The surface this nanobody covers on its target, an ASCH domain-containing protein from Lactobacillales, is a group of strands bordered by loops. It offers a hydrophobic patch, a polar flank and a stretch of exposed backbone. All structures here are modeled and all binding effects predicted, not measured.

Target: MQNSQAPETCEAWAFGDSKEMADELSGLVLEGLKTATSSAFEVYQVENEPIPTEGSYSIILDGNQEAVGIIQIQKVTTCAFNQVTEELAIAEGEGDRTLEYWRRVHEEFFRRHLATYGLSFNEEMLIVCEQFELVYAA

Starting nanobody: QVQLQESGGGLVQAGGSLRLSCAASGTTYGIILMGWYRQAPGKEREFVATITLGGTPTYADSVKGRFTISRDNAKNTVYLQMNSLKPEDTAVYYCAVLKLAEEVLLYWGQGTQVTVSS

Computed backbone of the complex, before any changes:
């Protein structure tokens, strides 16, 4: 029997929680400086969303909600916030790429983000760490 | 509408080789990436290898050094050369194509069975 499947659409999203973060972070991806991103595991649970799988694709939006590229997820790991490594901080590409910078800015971000769900930051909270490759630039 | 035609699967002894092919037809402009995923019984579909329009390959760790992906852009065909096959490589192998249109669309083939016997 004919076994064609309908194609799947790819989700589109922007980094961070502001126009400025979306522009800055998507720019780092386009420059090849950002190859990883981190998110709070608990938010996936509250939103009843699956964590991303290896080999999946995402459309990256800038601060104007315009598509600027497509990434392919290559590795997905989960670790506690306080167990994030310098290697991950370097791959996230932000600031001076130190672990100290990464921890400060991500604690600030997670406190804001979790608060919108009535949740609190703590250093043992689980982080979903995604490593990815840019496969198309607009 | 992209149609994918896979070939090259089959039964092979451990240590052997197979070459998979997948030809894309239909509205093939806008294809930016082609590749292979696999699904073993009782497991989720997993990434194997992909290759961009410019020829840059990416491999899952489990196949690095044993599998080689390549493509022929004139024929819209992607190939997977599978060497040093192991029983754990037994799966249905699916061709996948990412196409840029009004939306970004991911097309899947029907799958070809690869069975590696010990």

Numbering is sequential along each chain, not by an antibody scheme. Every replacement is in the nanobody, and each step is compared with the template, the best design so far.

Step 1. In CDR3, Leu100 rests on target Tyr136, while Val104 touches target Cys10, Ile59 and Ile70 and pairs its backbone with that cysteine. What is the predicted consequence of Leu100Tyr/Val104Tyr?

Result: Greatly reduced binding. The model finds no reliable placement, perhaps because the rings crowd spaces suited to aliphatic side chains.

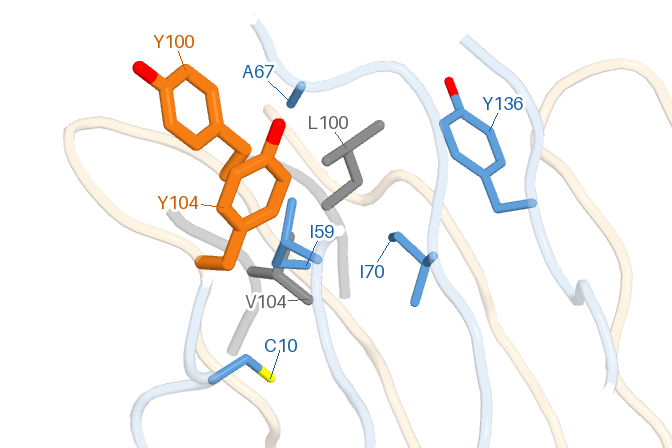
Leu100Tyr/Val104Tyr near target Cys10, Ile59, Ile70 and Tyr136, with old side chains gray, new ones orange and target residues blue. Dashes in these pictures mark polar contacts in a single prediction; the text follows the consensus of the predictions, so the two can differ.

Step 2. Leu33 in CDR1 touches target Tyr57 and Val135. Alongside Val104 in CDR3, Leu106 meets target Tyr57 and pairs with the Glu8 backbone, and Tyr107 lies against target Pro7. Weaker or stronger in the model: Leu33Phe/Val104Trp/Leu106Trp/Tyr107Trp?

Result: Much weaker. No dependable complex emerges. Added bulk is a plausible cause, though no single position can be blamed.

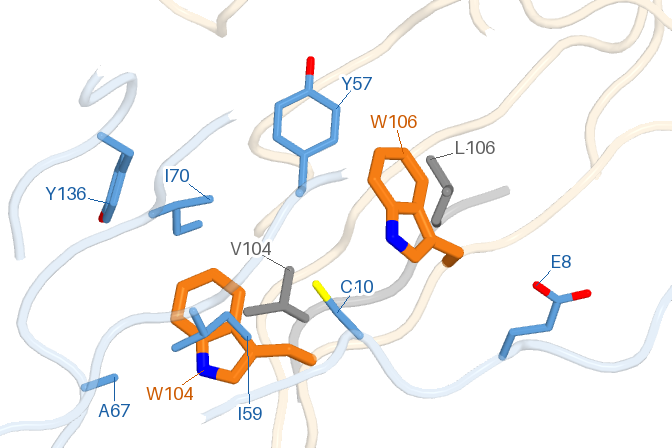
Val104Trp/Leu106Trp near target Glu8, Cys10, Tyr57 and Ile59.

Step 3. Val104 and Leu106 both hydrogen-bond to the backbone of the target's N-terminal loop. Is Val104Ile/Leu106Tyr expected to stick better?

Result: No, predicted binding is far worse, with no settled pose. Isoleucine adds just one carbon, so either that spot is very tight or the tyrosine is disruptive.

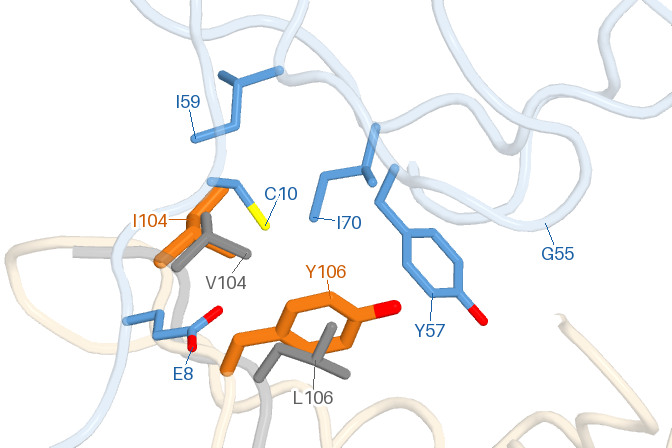
Val104Ile/Leu106Tyr near target Glu8, Cys10, Tyr57 and Ile70.

Step 4. In CDR2, Thr58 hydrogen-bonds to target Glu133 and Thr52 grazes target Val135. Glu103 in CDR3 brushes target Thr9, while Thr28 in CDR1 has no lasting contact. Is Thr28Ile/Thr52Ser/Thr58Asn/Glu103Gly a predicted improvement or regression?

Result: A regression. Asn58 keeps the hydrogen bond, but the other new residues make no persistent contact. Losing the light touches, or loosening CDR3 with glycine, may be the cost.

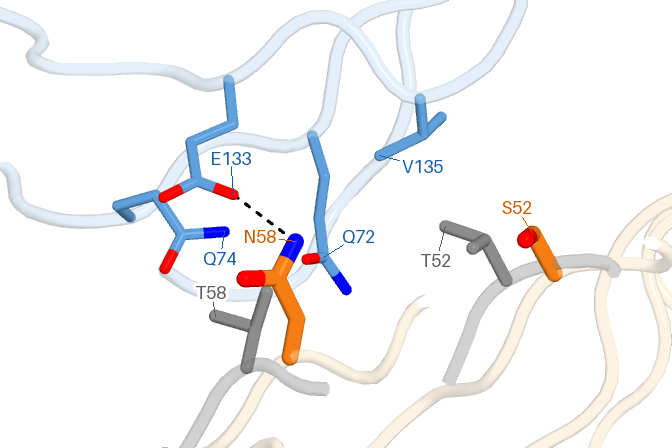
Thr52Ser/Thr58Asn near target Gln72, Glu133 and Val135.

Step 5. Ile32 in CDR1 and Leu100 both lean on target Tyr136. Would Ile32Val/Leu100Ile make a stronger or weaker binder in the model?

Result: Neither; it is comparable, and the starting design remains the template. Both residues still meet target Tyr136, and Ile100 also reaches Ile70. This site seems to tolerate modest aliphatic swaps.

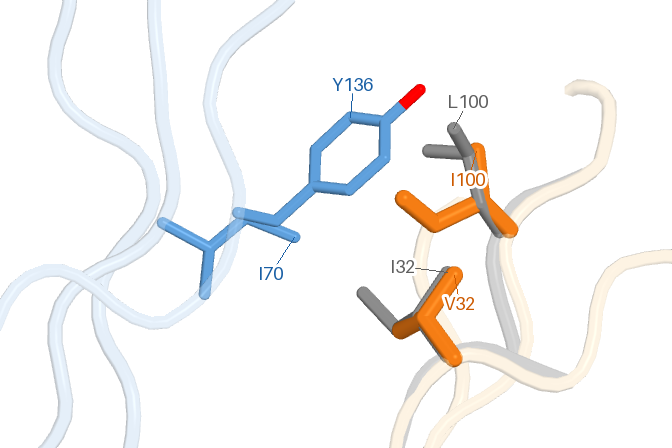
Ile32Val/Leu100Ile near target Ile70 and Tyr136.

Step 6. In CDR2, Thr56 only skims target Glu133, the hydrogen-bond partner of Thr58. What does Thr56Arg/Thr58Ser do to predicted binding?

Result: It enhances binding, and this becomes the template. Arg56 forms a salt bridge with target Glu133 and a hydrogen bond to the Leu134 backbone, while Ser58 keeps its bond to the glutamate. The long, positive side chain probably helps, although the pair is not separated. Val104 loses its backbone bond to target Cys10.

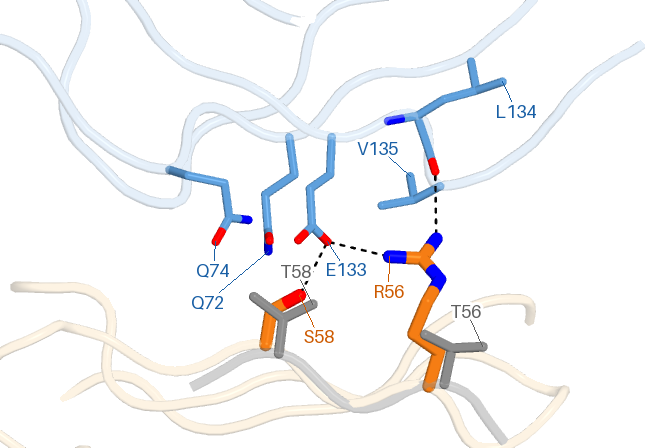
Thr56Arg/Thr58Ser near target Glu133 and Leu134.

Step 7. Leu33 sits against target Tyr57 and Val135. Weaker or stronger, as computed: the binder with Leu33Val?

Result: Stronger, and the replacement is carried forward. Val33 keeps both partners, and Leu105 gains contact with target Thr9. Framework Tyr37 loses a hydrogen bond to target Tyr57, and framework Phe47 leaves target Gln72. The contacts do not clearly explain the gain, but a shorter side chain may let the surfaces settle together.

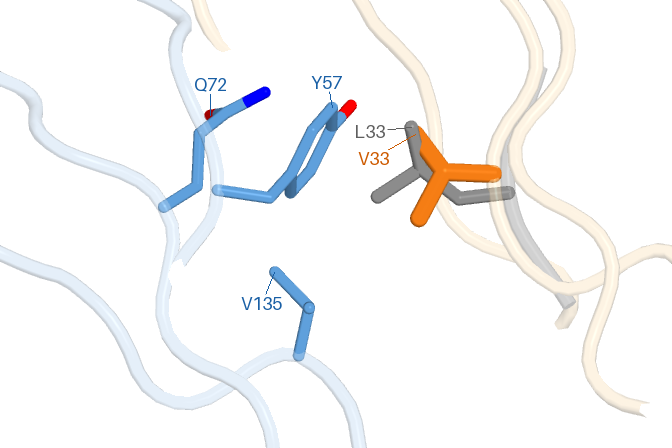
Leu33Val near target Tyr57, Gln72 and Val135.

Step 8. Val33 and Leu106 share target Tyr57, Thr50 in CDR2 hydrogen-bonds to target Gln72, and Tyr107 covers target Pro7. Does Val33Ser/Thr50Asn/Leu106Asn/Tyr107Phe improve the predicted grip?

Result: No, it makes it far worse. Ser33 and Asn50 both hydrogen-bond to target Tyr57, and Asn106 and Phe107 keep the old contacts, but position 33 loses target Val135. New hydrogen bonds probably cannot repay the loss of hydrophobic cover, since polar groups must shed water to form them.

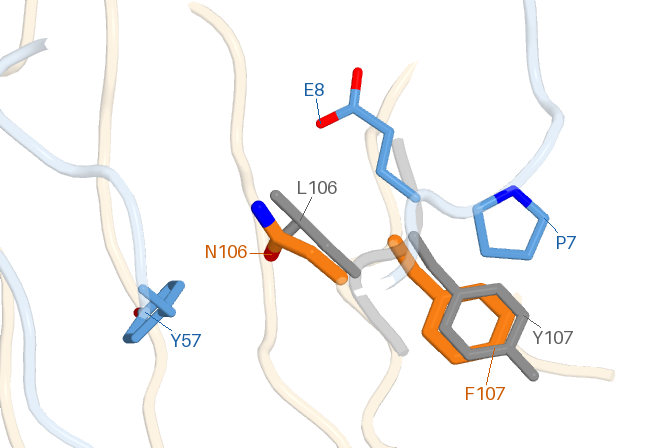
Leu106Asn/Tyr107Phe near target Pro7, Glu8 and Tyr57.

Step 9. Leu98 in CDR3 joins Leu106 on target Tyr57, while Ile32 meets target Tyr136 and Val104 covers target Cys10, Ile59 and Ile70. Is Ile32Met/Leu98Phe/Val104Ile/Leu106Tyr a modeled improvement or regression?

Result: A large regression, with no trustworthy placement. It includes the pair from step 3, which may be enough to explain the drop.

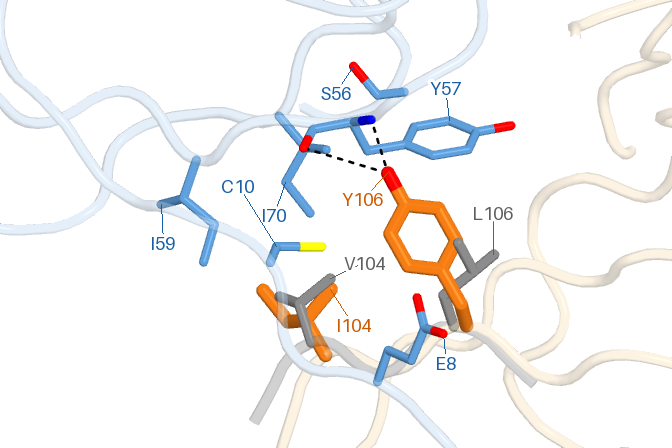
Val104Ile/Leu106Tyr near target Glu8, Cys10, Tyr57 and Ile59.

Step 10. Leu105 lies along target Pro7 and Thr9, Leu98 and Leu106 touch target Tyr57, and Ile32 touches target Tyr136. Would Ile32Val/Leu98Arg/Leu105Ile/Leu106Ile be expected to bind more strongly or more weakly?

Result: Far more weakly, and the pose is uncertain. Ile32Val was tolerated in step 5, so suspicion falls on CDR3, where arginine brings charge to a hydrophobic patch and isoleucines branch close to the backbone.

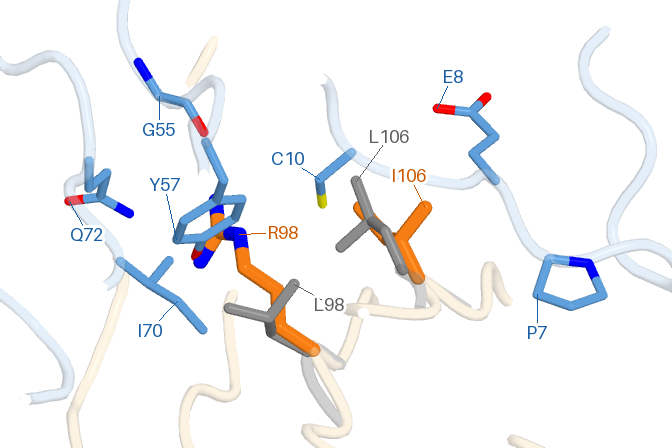
Leu98Arg/Leu106Ile, overlaid on the template's pose, near target Glu8, Tyr57 and Ile70.

Step 11. Arg56 pairs with target Glu133, Thr50 bonds to target Gln72, and Val33 and Leu98 touch target Tyr57. How does Val33Ile/Thr50Arg/Arg56Asp/Leu98Phe affect computed binding?

Result: It is sharply reduced. Ile33 and Phe98 still meet target Tyr57, and Arg50 makes its own salt bridge to target Glu133. However, Asp56 puts a negative charge beside that glutamate, and Ser58 loses its bond to it. Repulsion likely contributes.

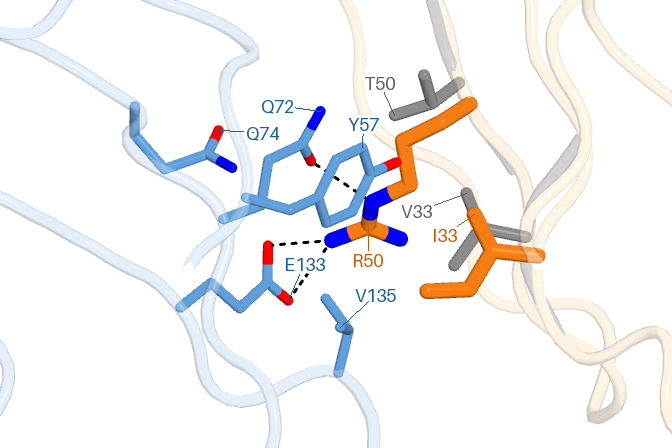
Val33Ile/Thr50Arg near target Tyr57, Gln72, Glu133 and Val135.

Step 12. Val33 and Leu98 contact target Tyr57, Leu100 contacts target Tyr136, and Val104 covers target Cys10, Ile59 and Ile70. Weaker or stronger in prediction: Val33Ile/Leu98Ile/Leu100His/Val104Thr?

Result: Much weaker, without a convincing complex. Threonine has valine's shape but carries a hydroxyl, and histidine is also polar, so both may suit these greasy sites poorly.

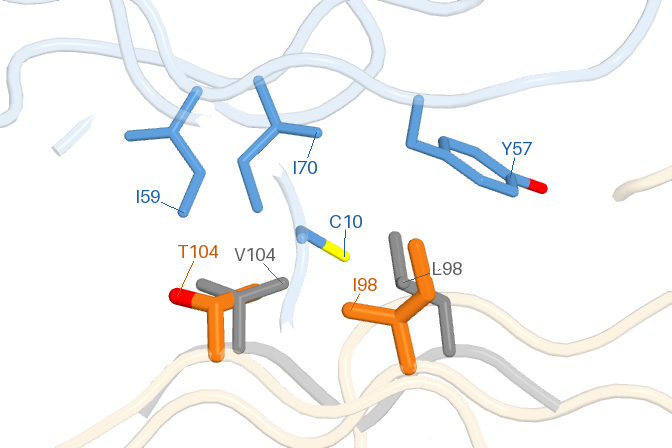
Leu98Ile/Val104Thr near target Cys10, Tyr57, Ile59 and Ile70.

Step 13. Thr50 and Ser58 hydrogen-bond to target Gln72 and Glu133 respectively, Leu98 rests on target Tyr57, and Glu103 grazes target Thr9. Is Thr50Lys/Ser58Thr/Leu98Phe/Glu103Asn predicted to stick better?

Result: No, far worse, and the model cannot place it reliably. Threonine served at 58 in the starting design, making the long Lys50 and bulky Phe98 likelier causes.

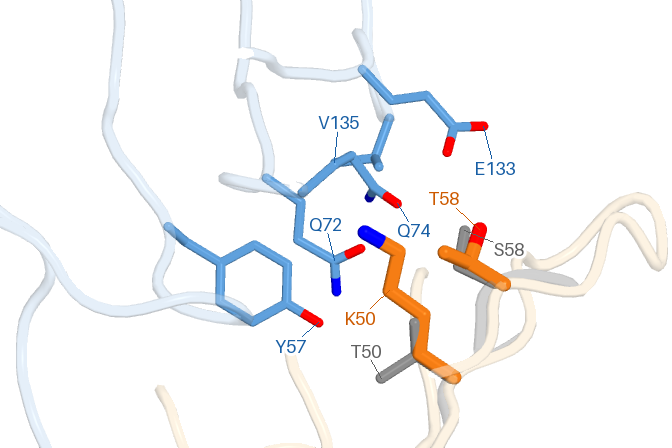
Thr50Lys/Ser58Thr, overlaid on the template's pose, near target Gln72, Gln74 and Glu133.

Step 14. Leu100 touches target Tyr136, whereas Tyr29 in CDR1, Gly54 in CDR2 and Lys99 in CDR3 have no regular partner. Is Tyr29Ser/Gly54Asp/Lys99Arg/Leu100Val a computed improvement or regression?

Result: An improvement, and the new template. Val100 stays on target Tyr136, Leu98 gains target Ile70, and the other replacements make no lasting contact. The loop may fit more closely, but the credit cannot be assigned to one change.

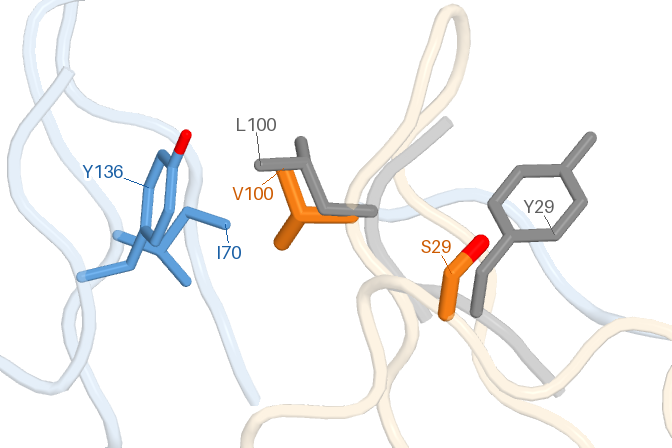
Tyr29Ser/Leu100Val, shown with target Ile70 and Tyr136.

Step 15. Ile32 meets target Tyr136, and Leu98 spans target Tyr57 and Ile70. Would Ile32Phe/Leu98Tyr give a stronger or weaker modeled binder?

Result: Much weaker. Phe32 trades target Tyr136 for Ile70, and Tyr98 trades target Ile70 for Cys10. New hydrogen bonds appear elsewhere, but Val33 loses target Val135, and Ser58 loses target Gln74 and Glu133. The rings appear to push the interface out of alignment.

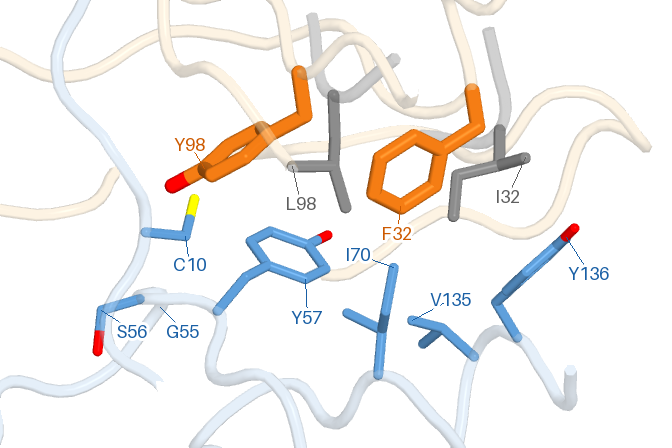
Ile32Phe/Leu98Tyr near target Cys10, Tyr57, Ile70 and Tyr136.

The best design comes from step 14 and carries Tyr29Ser/Leu33Val/Gly54Asp/Thr56Arg/Thr58Ser/Lys99Arg/Leu100Val. It is predicted to bind far better than the start, with a confidently modeled interface.

Final nanobody: QVQLQESGGGLVQAGGSLRLSCAASGTTSGIIVMGWYRQAPGKEREFVATITLDGRPSYADSVKGRFTISRDNAKNTVYLQMNSLKPEDTAVYYCAVLRVAEEVLLYWGQGTQVTVSS

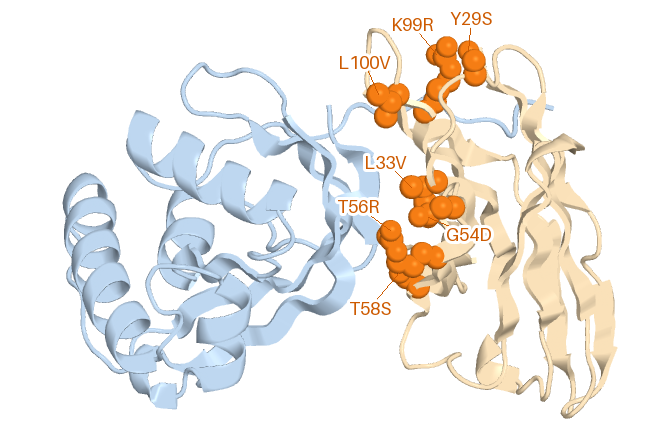
The whole final complex, with the target pale blue, the nanobody pale orange and side chains that differ from the start as orange spheres.

Over the target's hydrophobic patch of Tyr57, Ile59, Ile70, Val135 and Tyr136, the predictions favor aliphatic side chains of modest size: the nanobody's Ile32, Val33, Leu98, Val100, Val104 and Leu106. On the polar flank they favor a positive Arg56 facing target Glu133, with small hydroxyl residues at 50 and 58 bonding to target Gln72, Gln74 and Glu133.

The best design also keeps nanobody residues 105 to 108 along the target's N-terminal loop, including the backbone bond from Leu106 to target Glu8. Its framework contributes too, with Tyr37 and Phe47 against target Gly55 and Asp61 paired with target Lys75.

The predictions argue against new aromatic or polar side chains on the hydrophobic patch, and against negative charge beside target Glu133. Every variant that alters nanobody position 50, 98, 104 or 106 fares far worse, though always with other replacements present, so these are the positions to leave alone first.